The target was a halobacterial output domain-containing protein from Natrialbaceae.

Target sequence: MSAVTQSPRYTEISVSDHAYERWAERSSRPKLNPRVAWLEAIPVDYPSAKPPAEYARYHEVTEMILLADPNGRLVTCIPLEHRSQNEQQYVRSQVTDE

Starting nanobody sequence: EVQLVESGGGLVQAGGSLRLSCAASGFTVSDYYVGWYRQAPGKQRVVVASIDADDDPSYANSVKGRFTISRDNAKNTVYLQMNSLKPEDTAVYYCARVEEDGNTVTMSWGQGTQVTVSS

All structures and binding outcomes described here were predicted computationally, not measured.

In round 1, D52->Y/T104->D/V105->W (numbered sequentially along the chain) was a predicted loss for binding. The swaps placed large aromatic side chains in CDR2 and CDR3 and added an acid to CDR3. Neither this variant nor the starting nanobody could be placed confidently on the target, so no contacts explained the difference. The starting design was kept.

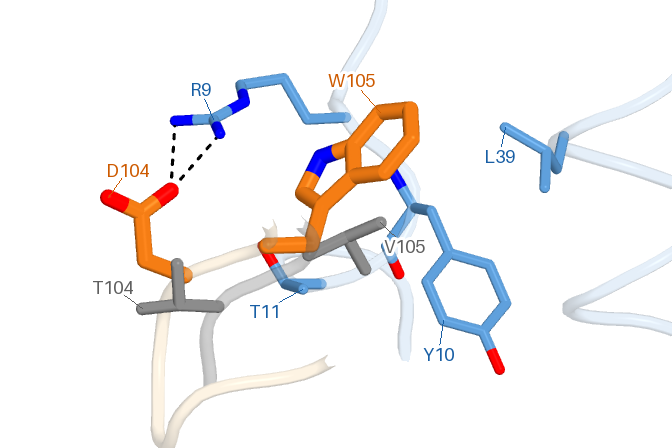
Binder swaps V105->W/T104->D near target R9, Y10, T11 and L39, with the old binder overlaid on the new pose, old side chains in gray, new ones in orange and target residues in blue. The close-ups each come from a single predicted structure, whose polar contacts are dashed; the description keeps to bonds found in a majority of the models.

The result of Y33->R in round 2 was improved predicted binding. The nanobody now adopted a defined pose, with R33 in CDR1 resting against target L32. Arginine's flexible aliphatic stem may have fitted beside that leucine better than a rigid ring. This variant became the best design so far.

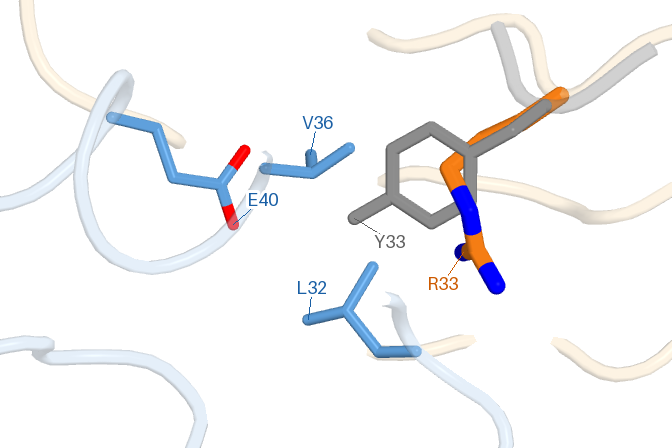
Binder swap Y33->R with target L32, V36 and E40.

Round 3 tried S58->D/E100->R/V105->A; modeled binding dropped sharply. Beforehand, binder S58 in CDR2 had hydrogen-bonded to target R29. In CDR3, E100 had hydrogen-bonded to target N33, and V105 had packed against R35, V36 and L39 of a target helix. The variant had no reliable pose and was discarded. Reversing the charge at 100 or shrinking the side chain at 105 could have disrupted this patch, but the effects were not separated.

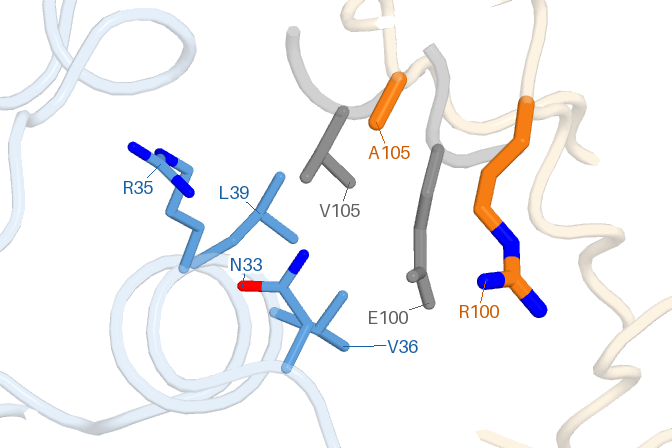
Binder swaps V105->A/E100->R, overlaid on the earlier pose, with target N33, R35, V36 and L39.

Modeling in round 4 suggested that, upon V105->Y, the binder lost much of its affinity. The valine's packing against target R35, V36 and L39 gave way to an uncertain placement of the whole nanobody. Tyrosine was probably too bulky for a helix surface that accommodated a compact, branched side chain, and valine was retained.

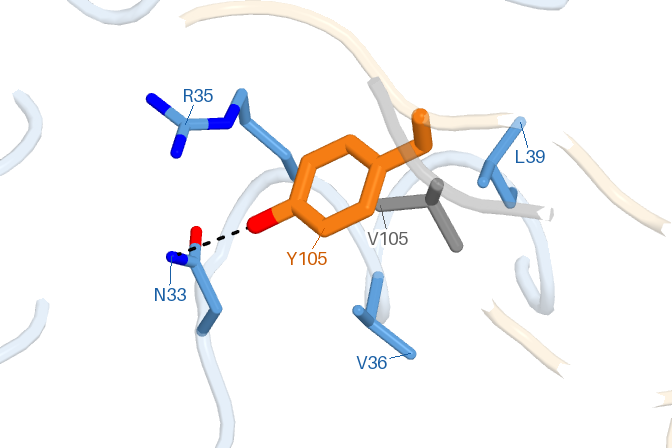
Binder swap V105->Y with target N33, R35, V36 and L39.

In round 5, N103->Y weakened predicted affinity. Binder N103 in CDR3 had both hydrogen-bonded to and rested against target R35, whereas the tyrosine variant found no dependable pose. The short amide likely offered a hydrogen-bond geometry that the longer phenol could not reproduce. The swap was dropped.

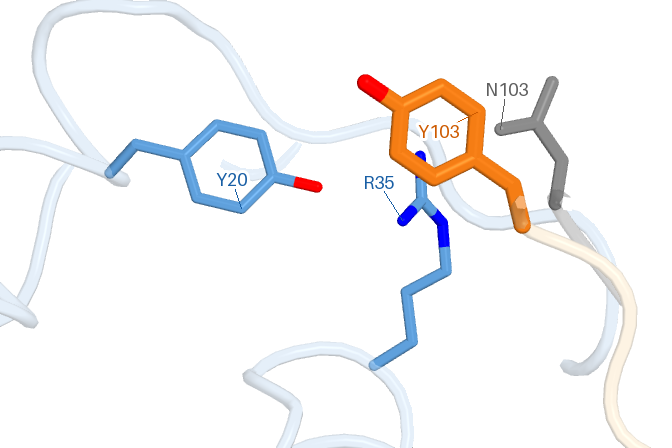
Binder swap N103->Y, overlaid on the earlier pose, with target Y20 and R35.

The round 6 swap, M107->I, was a large predicted loss for binding. Binder M107 in CDR3 had made no persistent target contact, so the contacts did not explain why the pose became uncertain. Isoleucine branches close to the backbone and may have disturbed the loop's shape. Methionine stayed in place.

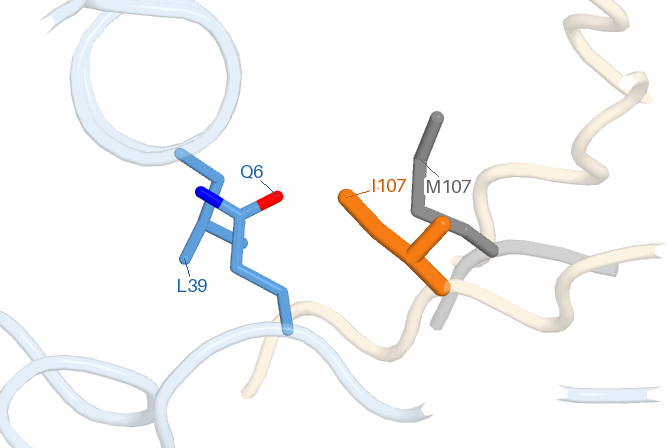
Binder swap M107->I with target Q6 and L39.

The outcome of S58->R/E100->P/V105->Y in round 7 was much poorer predicted binding. No convincing pose remained, and the variant was rejected. The swaps removed the binder side chains that had hydrogen-bonded to target R29 and N33, put a positive charge near R29 and constrained CDR3 with proline. Because V105->Y had been very damaging alone, the cost of the other two swaps could not be judged.

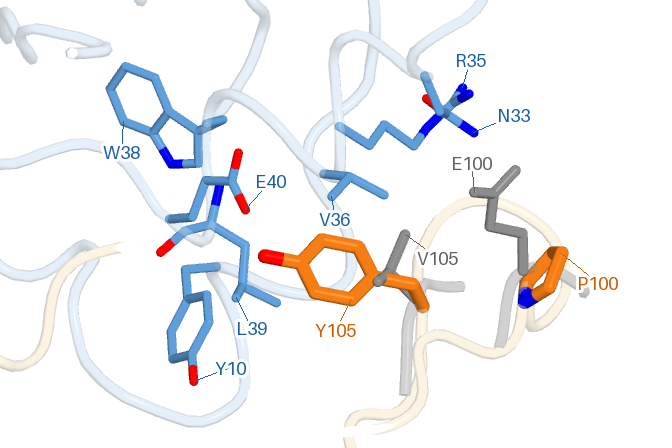
Binder swaps V105->Y/E100->P, overlaid on the earlier pose, with target residues including N33, R35, V36 and L39.

Round 8 tested S58->A; modeled binding rose. Alanine gave up the serine's hydrogen bond to target R29 but still packed against that loop residue, suggesting that a small side chain mattered more here than a hydroxyl. Elsewhere, binder framework residue K43 gained a salt bridge to target D97. The swap joined Y33->R in the best design so far.

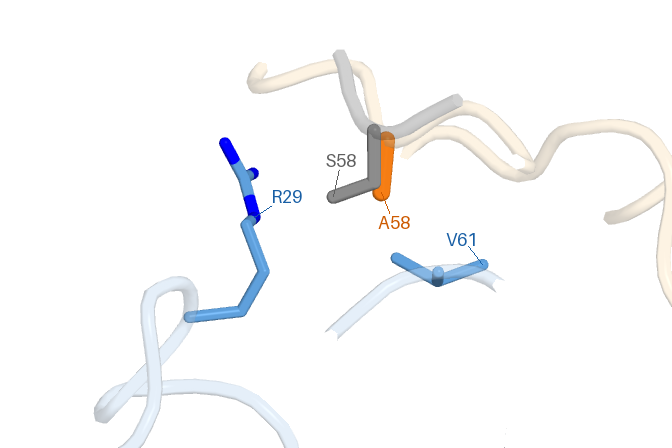
Binder swap S58->A with target R29 and V61.

Modeling in round 9 indicated that, with R33->Q/D52->A/A58->R, the binder lost a great deal of affinity. Binder R33 had lain against target L32 and binder A58 against target R29, while D52 in CDR2 had no stable partner. The variant could not be positioned reliably and was set aside. Crowding or repulsion between the new arginine and target R29 was plausible, although no single swap could be blamed.

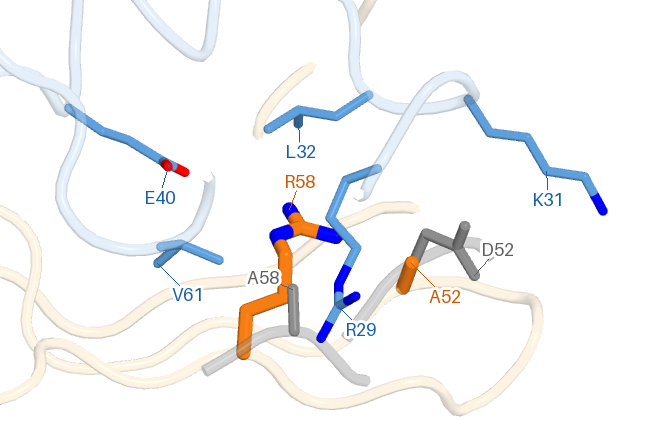
Binder swaps A58->R/D52->A with target R29, K31, L32, E40 and V61.

In round 10, Y59->W left predicted affinity about the same. Binder Y59 in CDR2 had only grazed target V61, and tryptophan brushed both V61 and R29, while binder S62 lost a hydrogen bond to target E60. The position seemed too peripheral for a larger ring to add much, and the best design so far was unchanged.

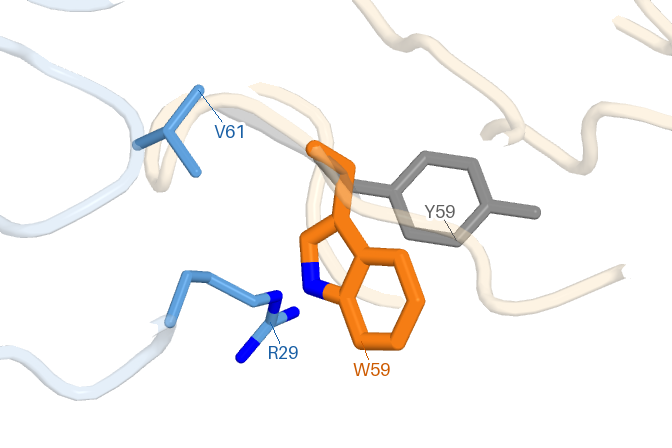
Binder swap Y59->W with target R29 and V61.

The round 11 swap, G102->P, was roughly neutral for predicted binding. This CDR3 glycine had lacked a lasting contact, and proline gained a backbone hydrogen bond to target R35. However, neighboring binder N103 lost its hydrogen bond and packing with the same arginine. The changes apparently offset each other, and glycine was kept.

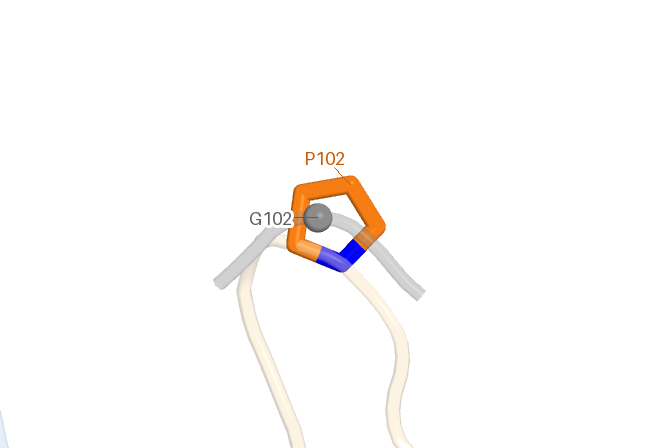
Binder swap G102->P, with no target residue close enough to be drawn.

The net effect of D55->G/Y59->W/T104->S in round 12 was improved predicted binding. In CDR3, S104 packed against target E12, which threonine had only skimmed. In CDR2, position 55 had no consistent contact before or after, and W59 again lightly touched target R29 and V61. Since Y59->W alone had been neutral, the gain may have come from the other swaps or from the combination. All three were carried forward, although binder P57 lost its backbone hydrogen bond to target R29.

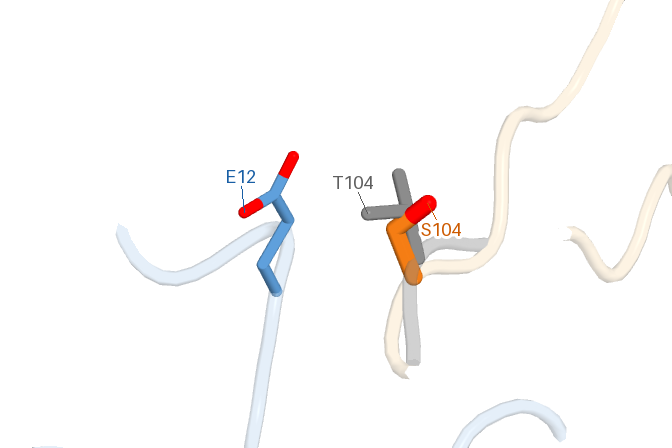
Binder swap T104->S with target E12.

Round 13 tried R33->W; modeled binding fell steeply. The arginine had rested on target L32, and without it no trustworthy pose emerged. Together with the earlier tyrosine at this CDR1 position, the result suggested that the site preferred a flexible, positively charged side chain to an aromatic ring. Arginine was retained.

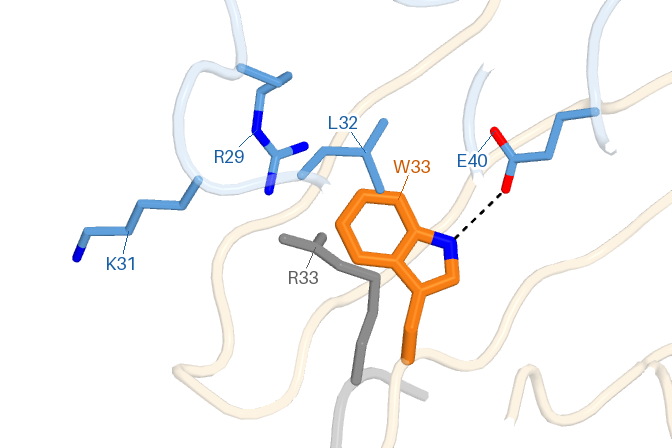
Binder swap R33->W with target R29, K31, L32 and E40.

Modeling in round 14 suggested that, upon M107->F, the binder gained affinity. Where methionine had made no sustained contact, phenylalanine packed against target Y10 and L39, extending the hydrophobic patch beside binder V105. Its flat ring presumably reached a surface that flexible methionine and shorter isoleucine could not hold. Binder S62 lost a backbone hydrogen bond to target E60, but the variant became the best design so far.

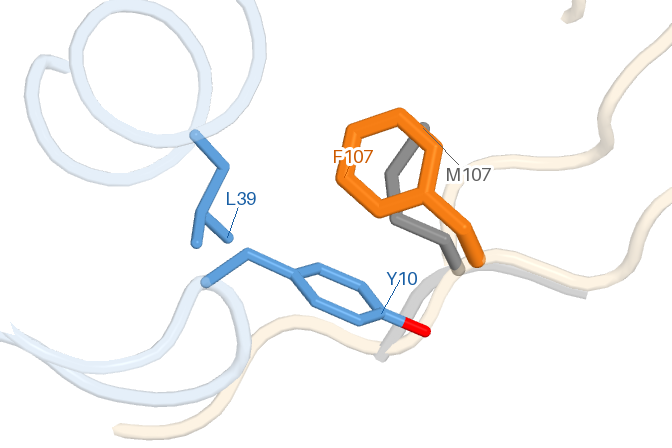
Binder swap M107->F with target Y10 and L39.

In round 15, A53->T left predicted affinity essentially unchanged. Neither residue at this CDR2 position engaged the target consistently, so the added hydroxyl and methyl groups probably had nothing to act on. The swap was not adopted.

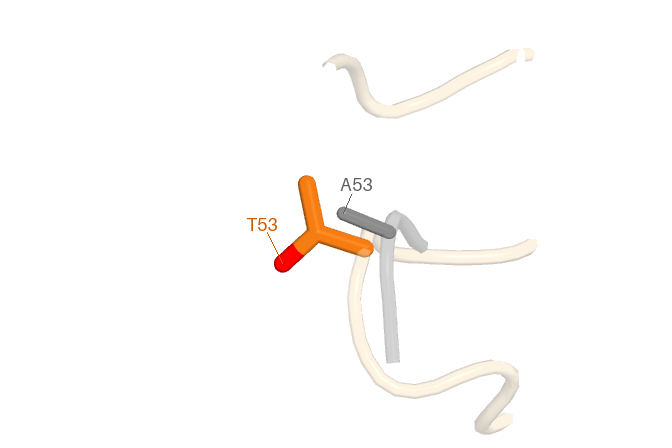
Binder swap A53->T, with no target residue near enough to be shown.

In round 16, D56->S/P57->G/V105->A was a major predicted loss for binding. In the best design so far, binder D56 formed a salt bridge with target K31, the binder P57 backbone again hydrogen-bonded to target R29, and binder V105 sat against the target helix. The variant had no well-defined pose and was discarded. Lost charge pairing, a looser CDR2 and reduced hydrophobic packing could each have contributed.

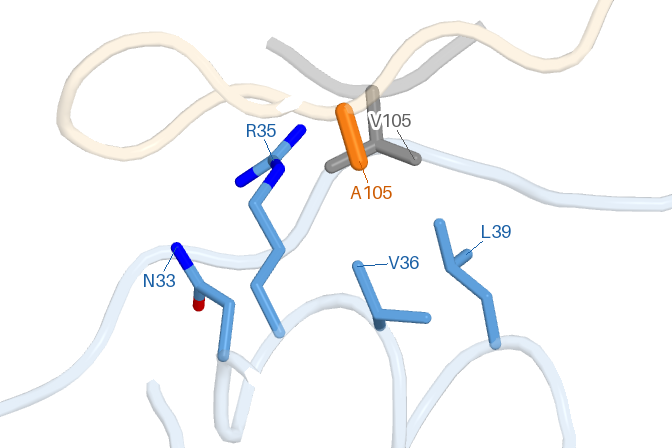
Binder swap V105->A with target N33, R35, V36 and L39.

The best design overall came from round 14 and carried Y33->R/D55->G/S58->A/Y59->W/T104->S/M107->F. Its predicted binding was far better than that of the starting nanobody, and its interface was modeled with moderate confidence.

Final sequence: EVQLVESGGGLVQAGGSLRLSCAASGFTVSDYRVGWYRQAPGKQRVVVASIDADGDPAWANSVKGRFTISRDNAKNTVYLQMNSLKPEDTAVYYCARVEEDGNSVTFSWGQGTQVTVSS

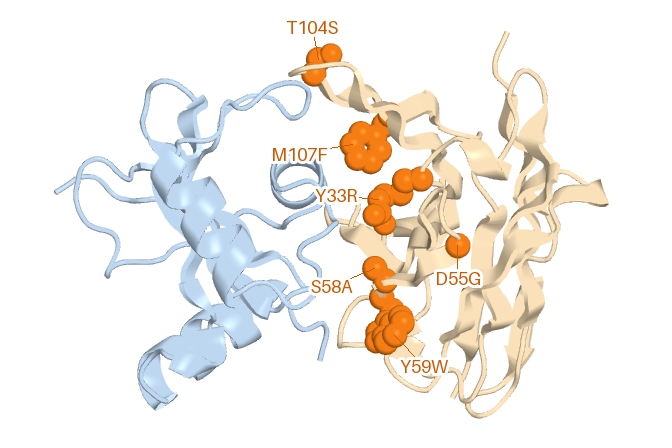
The whole final complex, with the target in pale blue, the binder in pale orange and side chains that differ from the start as orange spheres.

Overall, the predictions favored a binder whose CDR3 covered the target helix with well-fitted hydrophobic side chains: V98 on target V36, compact V105 on target R35, V36 and L39, and aromatic F107 on target L39 and the loop residue Y10. Polar groups bordered this patch, with binder E100 and N103 hydrogen-bonding to target N33 and R35, respectively. Along the adjacent target loop, the preferred binder residues were arginine at 33 against L32 and a small alanine at 58 against R29, which also bonded to the binder P57 backbone. Binder aspartates 52, 54 and 56 all paired with target K31 in the final model, though none was tested alone.

The framework supplied further, untested contacts, including hydrogen bonds from binder Y37 to target E40 and from binder N61 to target E60 and E63, and the salt bridge from binder K43 to target D97. Binder V46 and V47 added nonpolar packing on target I42 and V61, respectively.

The predictions disfavored tyrosine or tryptophan at binder position 33, tyrosine at 103 or 105, and isoleucine at 107. On the weaker evidence of combined swaps, they also argued against placing a charge at 58, shrinking V105 to alanine, or replacing D56, P57 or E100.